The target is an AMP-binding protein from Vallitalea sp. AN17-2: MVNTIQDKLLEALKKYNSKTAAEYNEQKVTYEEIDNRSETIKNVLVAKEIPQKTPVGILLDNKVEMITAMIGILKAGGIFVPLDENYQNTRLQIMSECAELKYIITDKKSEERAEMILSQKEGIIIVAHNEDKQCDCEHISYDPKDP

The starting binder is a nanobody, numbered sequentially along its chain: QVQLVESGGGLVQAGGSLRLSCAASGNIYIMLDMGWYRQTPGSQRELVATIDLLTTRRAGNTNYVDSVKGRFTISGDNAKNTVYLQMSSLKPEDTAVYYCNLVAALPSSPDTYNYWGQGTQVTVSS

All structures and binding effects here are computed predictions, and none has been measured.

## Round 1: P107G

Binder P107, in CDR3, only grazes target E33, N36 and R37. Quick sanity check on P107G: predicted gain, loss, or wash?

Prediction: A wash, so the starting design stays. Glycine grazes the same residues, while binder N78 stops packing against target E111. The proline ring probably contributes little here.

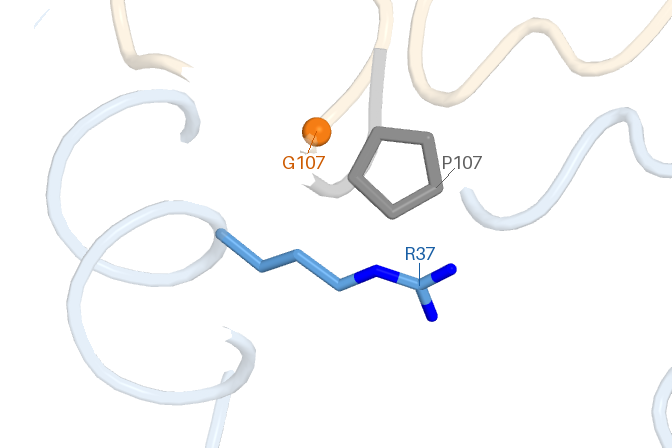
P107G near target R37, with the old side chain in gray, the new one in orange and target residues in blue. Here and below, any dashes link polar atoms that lie close in one sampled model; the text follows the consensus of the predictions, so the two can differ.

## Round 2: G26F and T55Q

Binder G26 (CDR1) brushes target N130, and binder T55 (CDR2) brushes target K48, E122, G123 and I124. Claim: the G26F/T55Q variant is predicted to bind better than the best design so far. Agree or disagree?

Prediction: Disagree; it is expected to bind far worse, and both swaps are dropped. No reliable pose emerges. Both residues grow, so crowding is possible, but neither can be singled out.

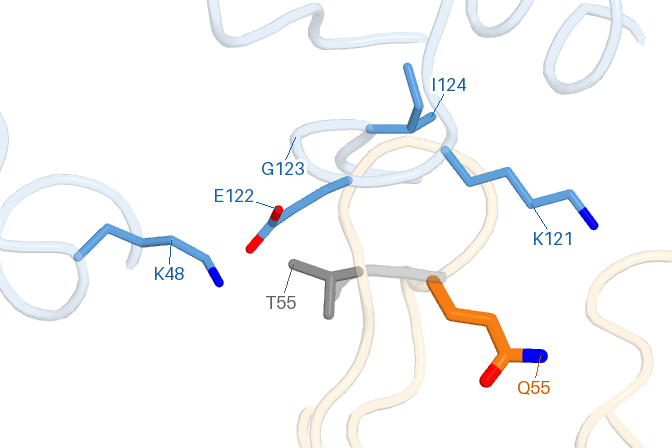
T55Q, laid onto the earlier pose, near target K48 and K121 to I124.

## Round 3: D52Y and P107S

Binder D52 (CDR2) forms a salt bridge with target K48, while binder P107 skims target E33, N36 and R37. Suppose someone swaps in D52Y and P107S. Would that upgrade predicted binding?

Prediction: No, it is a large downgrade with no dependable pose, and is discarded. Neutral tyrosine cannot replace the charge pairing with the lysine, a plausible cause, though the serine may also matter.

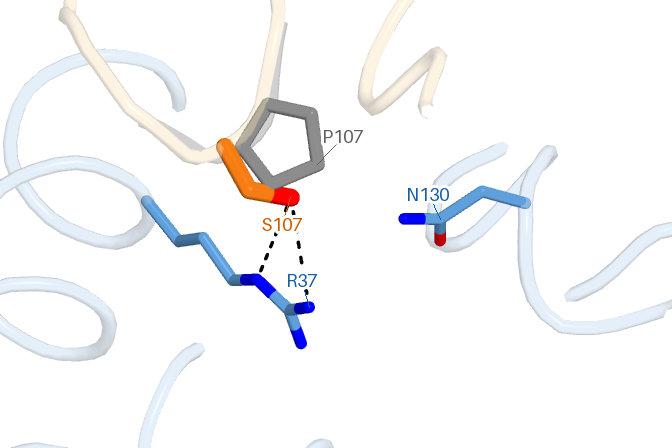
P107S near target R37 and N130.

## Round 4: S109V and P110G

In CDR3, binder S109 lightly touches target N36 and T40, and binder P110 rests against target N36 and E39. How should the S109V/P110G variant rank against the best design so far in predicted binding?

Prediction: Far below it, so neither swap is kept. The binder's placement becomes uncertain. Glycine may cost both packing and loop stiffness, or the branched valine may fit poorly.

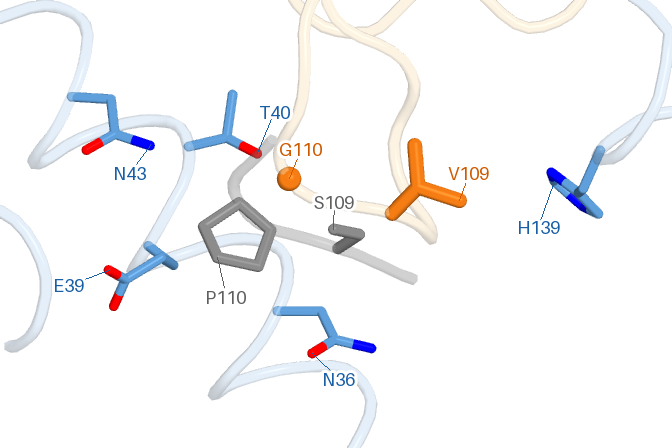
S109V and P110G near target N36, E39, T40 and N43.

## Round 5: I30N and T56S

Binder I30 (CDR1) packs against target T40, V44 and V127, while binder T56 (CDR2) just reaches target E122. Does the I30N/T56S variant gain or lose predicted affinity?

Prediction: It loses a great deal, yields no trustworthy pose and is set aside. A polar amide probably suits this largely nonpolar patch poorly, although T56S could share the blame.

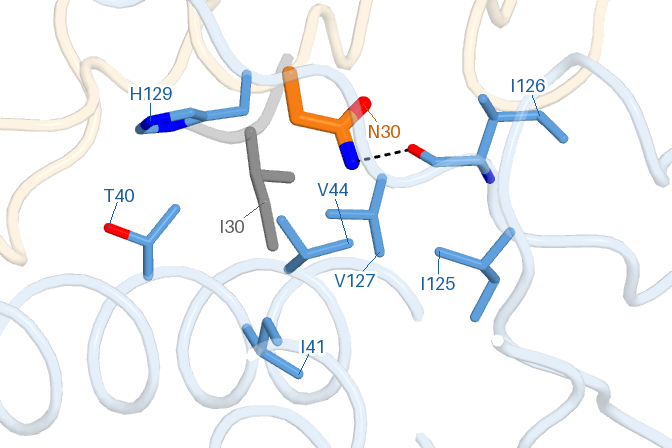
I30N near target T40, I41, V44 and V127.

## Round 6: T56P

Binder T56 has only its faint contact with target E122. Is T56P a predicted gain, loss, or wash?

Prediction: A gain, and it becomes the best design so far. The pose shifts, and proline packs against target I126. Binder L54 gains a backbone hydrogen bond with that residue, binder T55 packs against target I125, and binder R57 against target E111. Binder I28 loses its hold on target H129, and binder N78 its packing on target E111. Proline may fix CDR2 in a shape that pairs with the target's strand.

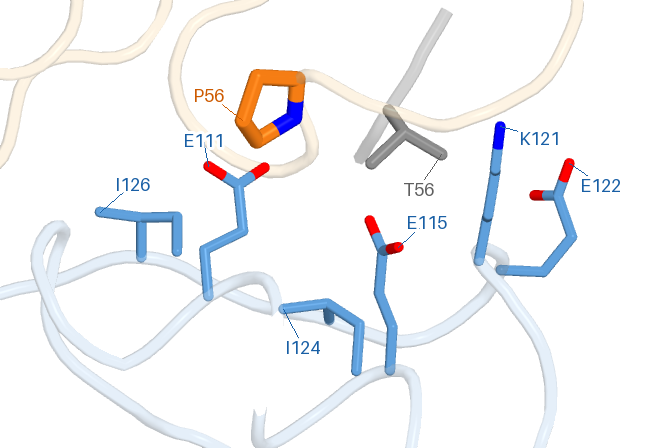
T56P near target E122, I124 and I126.

## Round 7: P56N

Binder P56 now lies against target I126. Claim: P56N improves predicted binding over the best design so far. Agree or disagree?

Prediction: Disagree; modelled binding is worse, and proline stays. Asparagine merely brushes target E122. The pose shifts, the new CDR2 contacts vanish, and binder I28 returns to target H129. Like threonine, asparagine apparently lacks the rigid, nonpolar ring that supports the strand pairing.

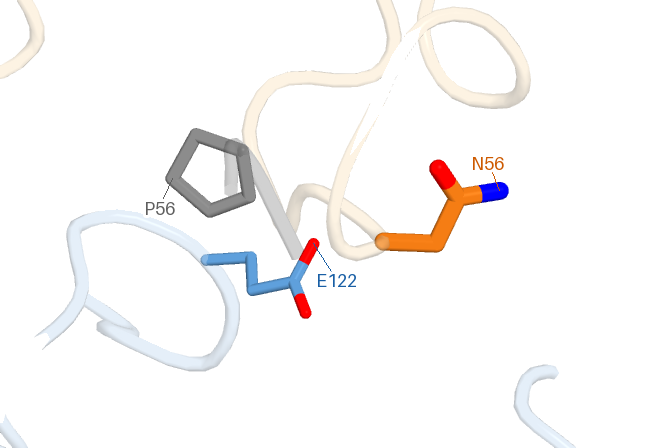
P56N near target E122, with the old binder laid onto the new pose.

## Round 8: G26P and A59V

Binder G26 grazes target N130 and E131, and binder A59 (CDR2) makes a backbone hydrogen bond to target E122. Would swapping in G26P and A59V be a predicted upgrade?

Prediction: No, it is a steep downgrade, and both are rejected. No convincing pose is found. Either swap could restrict a backbone shape its loop needs, but there are no contacts to test that idea against.

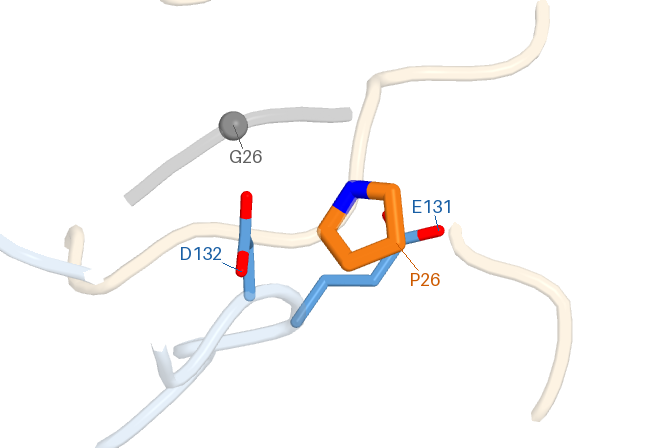
G26P, laid onto the earlier pose, near target E131 and D132.

## Round 9: N27V and R57Y

Binder N27 (CDR1) hydrogen-bonds to target N130. Binder R57 packs against target E111, E115 and K121, forming a salt bridge with E115 despite the nearby positive charge of K121. Where should N27V/R57Y rank in predicted binding?

Prediction: Far below the best design so far, which stands. Valine hardly reaches target N130. Tyrosine hydrogen-bonds to target E111 and packs against E111 and K121, but the salt bridge is gone. The lost polar pairings probably outweigh the new bond, in unknown shares.

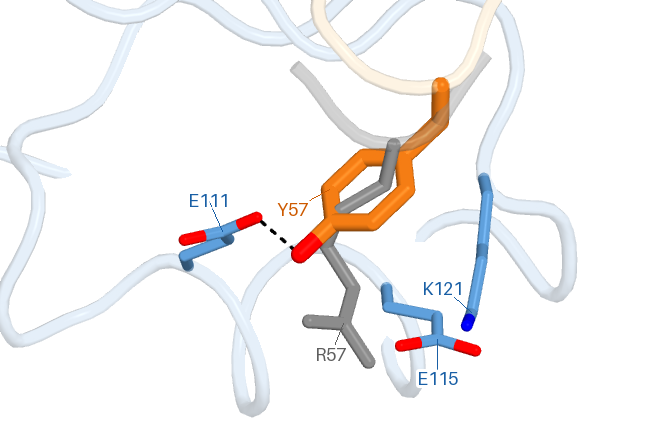
R57Y near target E111, E115 and K121.

## Round 10: G26D and P107T

Binder G26 lightly touches target N130 and E131, as binder P107 does target E33, N36 and R37. Does G26D/P107T gain or lose predicted affinity?

Prediction: It loses heavily and is dropped. In a different pose, aspartate finds no stable partner and threonine only skims target Y31. Every replacement of G26 so far accompanies a large loss, suggesting that glycine's flexibility matters, but each comes with a second swap.

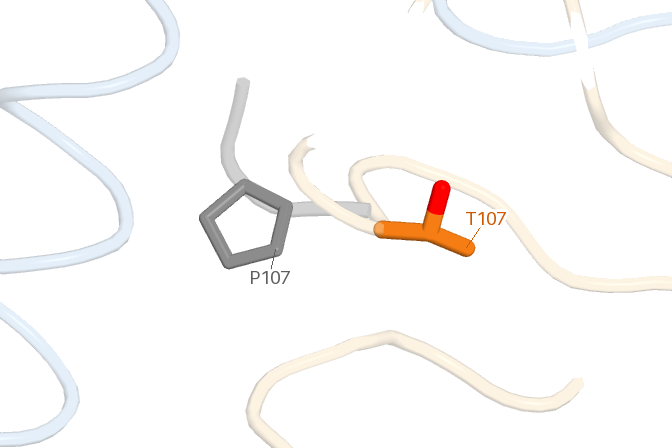
P107T, with the old binder laid onto the new pose and no target residue close enough to draw.

## Round 11: I28H and P107K

Binder I28 (CDR1) now just brushes target H129 and N130, and binder P107 remains near target E33, N36 and R37. Quick check on I28H/P107K: predicted gain, loss, or wash?

Prediction: A large loss, so neither is kept. The pose is unresolved. Lysine might be repelled by target R37, or histidine might disturb CDR1, but the cause remains open.

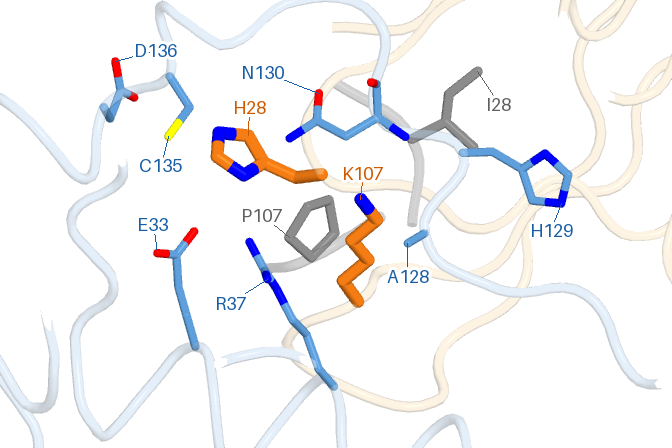
I28H and P107K, laid onto the earlier pose, near target E33, R37, H129 and N130.

## Round 12: T55M and A59R

Binder T55 hydrogen-bonds to target K48 and packs against target I125, while the backbone of binder A59 bonds to target E122. Claim: T55M/A59R has higher predicted affinity than the best design so far. Agree or disagree?

Prediction: Agree, it is expected to bind better, and both swaps carry forward. Methionine trades the hydrogen bond for packing against target K48, Y103, G123 and I125. Arginine keeps the backbone bond, and binder R57 no longer has its charge close to target K121. The long, nonpolar methionine plausibly fills space better, though the arginine may help too.

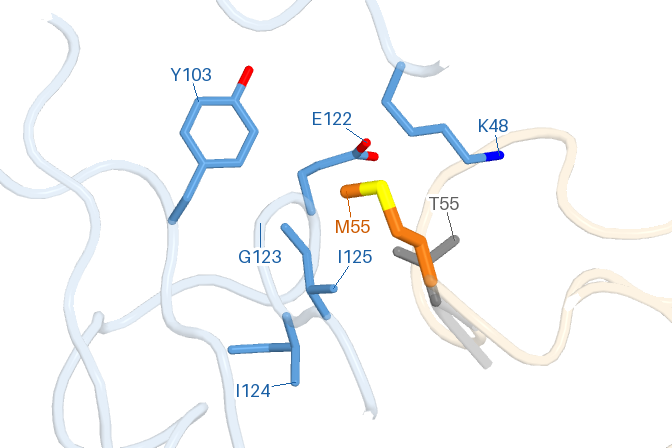
T55M near target K48, Y103, G123 and I125.

## Round 13: L54V and P107G

Binder L54 packs against target V44, K48 and I125 and pairs backbones with target I126. Binder P107 now presses on target E33. Suppose L54V and P107G go in. Is that a predicted upgrade?

Prediction: Yes, and this becomes the best design so far. Valine keeps the K48 packing and I126 bond, while glycine only grazes target E33, N36 and R37. Binder I28 gains a backbone bond with target N130, though binder R57 again nears target K121. Valine's preference for strand conformations may help despite its reduced packing. P107G alone was a wash in an earlier design, which does not settle its role here.

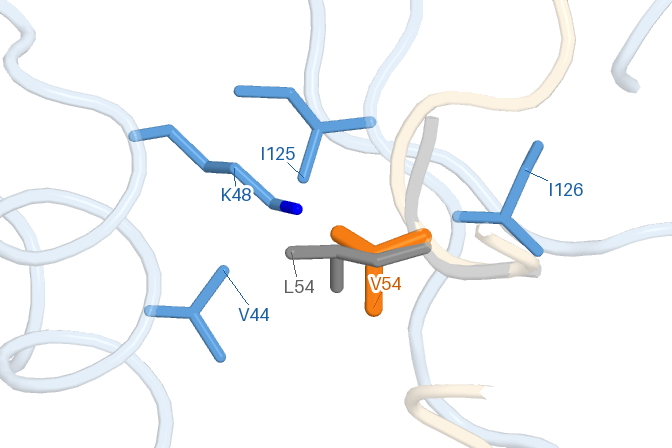
L54V near target V44, K48, I125 and I126.

## Round 14: Y29R and I30T

Binder Y29 (CDR1) packs against target R37, T40, I41 and A128, with backbone bonds to target A128 and H129. Binder I30 touches target V127. How should Y29R/I30T rank in predicted binding?

Prediction: Far below the best design so far, so both are discarded. No credible pose forms. Arginine would replace an aromatic ring with a positive charge beside target R37, and threonine adds polarity beside target V127; either could hurt.

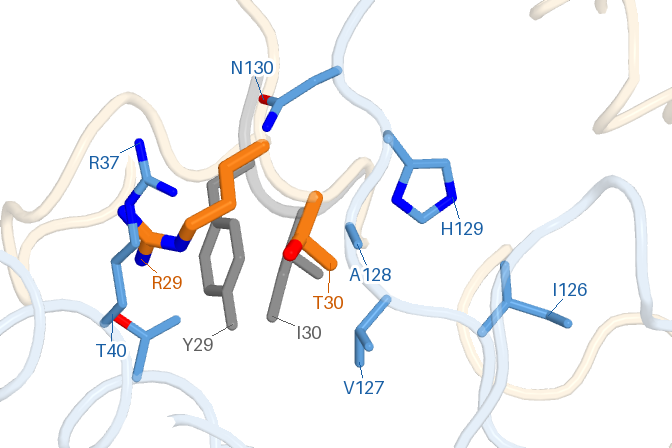
Y29R and I30T, laid onto the earlier pose, near target R37, T40 and V127 to H129.

## Round 15: I30F and M55D

Binder I30 sits against target V127, and binder M55 against target K48, Y103, G123 and I125. Does I30F/M55D gain or lose predicted affinity?

Prediction: It loses affinity and is not kept. Phenylalanine reaches target T40, I41, V44 and I125 to V127, while aspartate makes only a hydrogen bond to the backbone of target G123. Binder I28 and Y29 lose backbone bonds with target N130 and H129, respectively. The ring may displace CDR1, and the lost methionine packing may add to the cost.

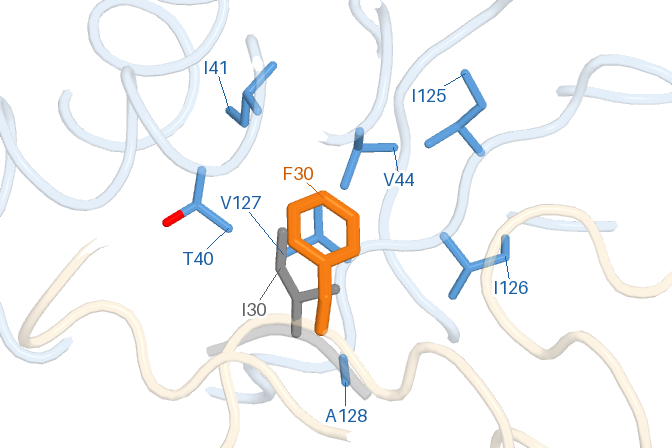
I30F near target T40, I41, V44 and I125 to V127.

## Round 16: R58I

Binder R58 (CDR2) holds its positive charge close to that of target K48. Is R58I a predicted gain, loss, or wash?

Prediction: A loss, so arginine stays. Isoleucine only brushes target E122. Removing a repulsion would normally help, so the contacts do not explain this result.

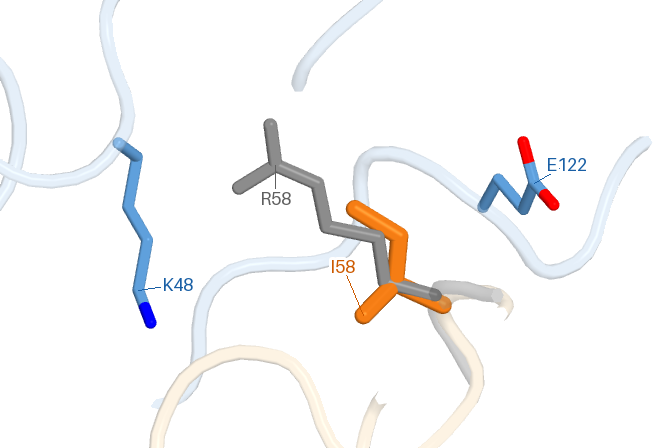
R58I near target K48 and E122.

## What this target wants

The overall best is the round 13 design, which carries L54V, T55M, T56P, A59R and P107G. It has a confidently modelled interface and is predicted to bind far better than the start.

Its sequence is: QVQLVESGGGLVQAGGSLRLSCAASGNIYIMLDMGWYRQTPGSQRELVATIDLVMPRRRGNTNYVDSVKGRFTISGDNAKNTVYLQMSSLKPEDTAVYYCNLVAALGSSPDTYNYWGQGTQVTVSS

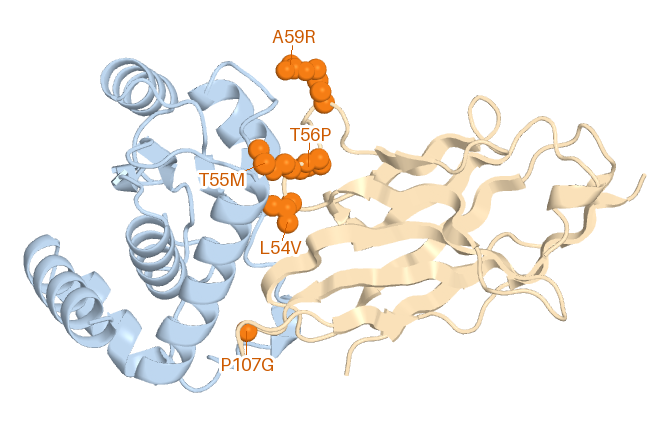
The final complex, with the target in pale blue, the binder in pale orange and side chains that differ from the start as orange spheres.

The predictions favor a CDR2 fitted to the target strand at I124 to I126. Proline at binder position 56 has the clearest support, from single swaps in both directions. Beside it, the best design pairs V54's backbone with target I126 and extends nonpolar M55 toward target Y103 and I125. Complementary charges surround them: binder D52 meets target K48, binder R57 meets target E115, and binder R59 forms a salt bridge with target E122 in the final model. Binder R58 is also favored over isoleucine, for unclear reasons.

In CDR1, the predictions favor aromatic Y29 against the target helix at R37 to I41, medium-sized nonpolar I30 against target V127, and intact backbone bonds to target A128 through N130. Binder M31 packs against target H129, framework N78 and N81 hydrogen-bond to target E111 and K108, and CDR3 holds target N36 and E39 through S108 and P110.

The predictions disfavor replacing binder G26, Y29 or P110, removing the charges at 52 or 57, making 30 polar or bulky, and putting glutamine or aspartate at 55. Position 107 fares well only as proline or glycine. These warnings come from paired swaps, so each is tentative.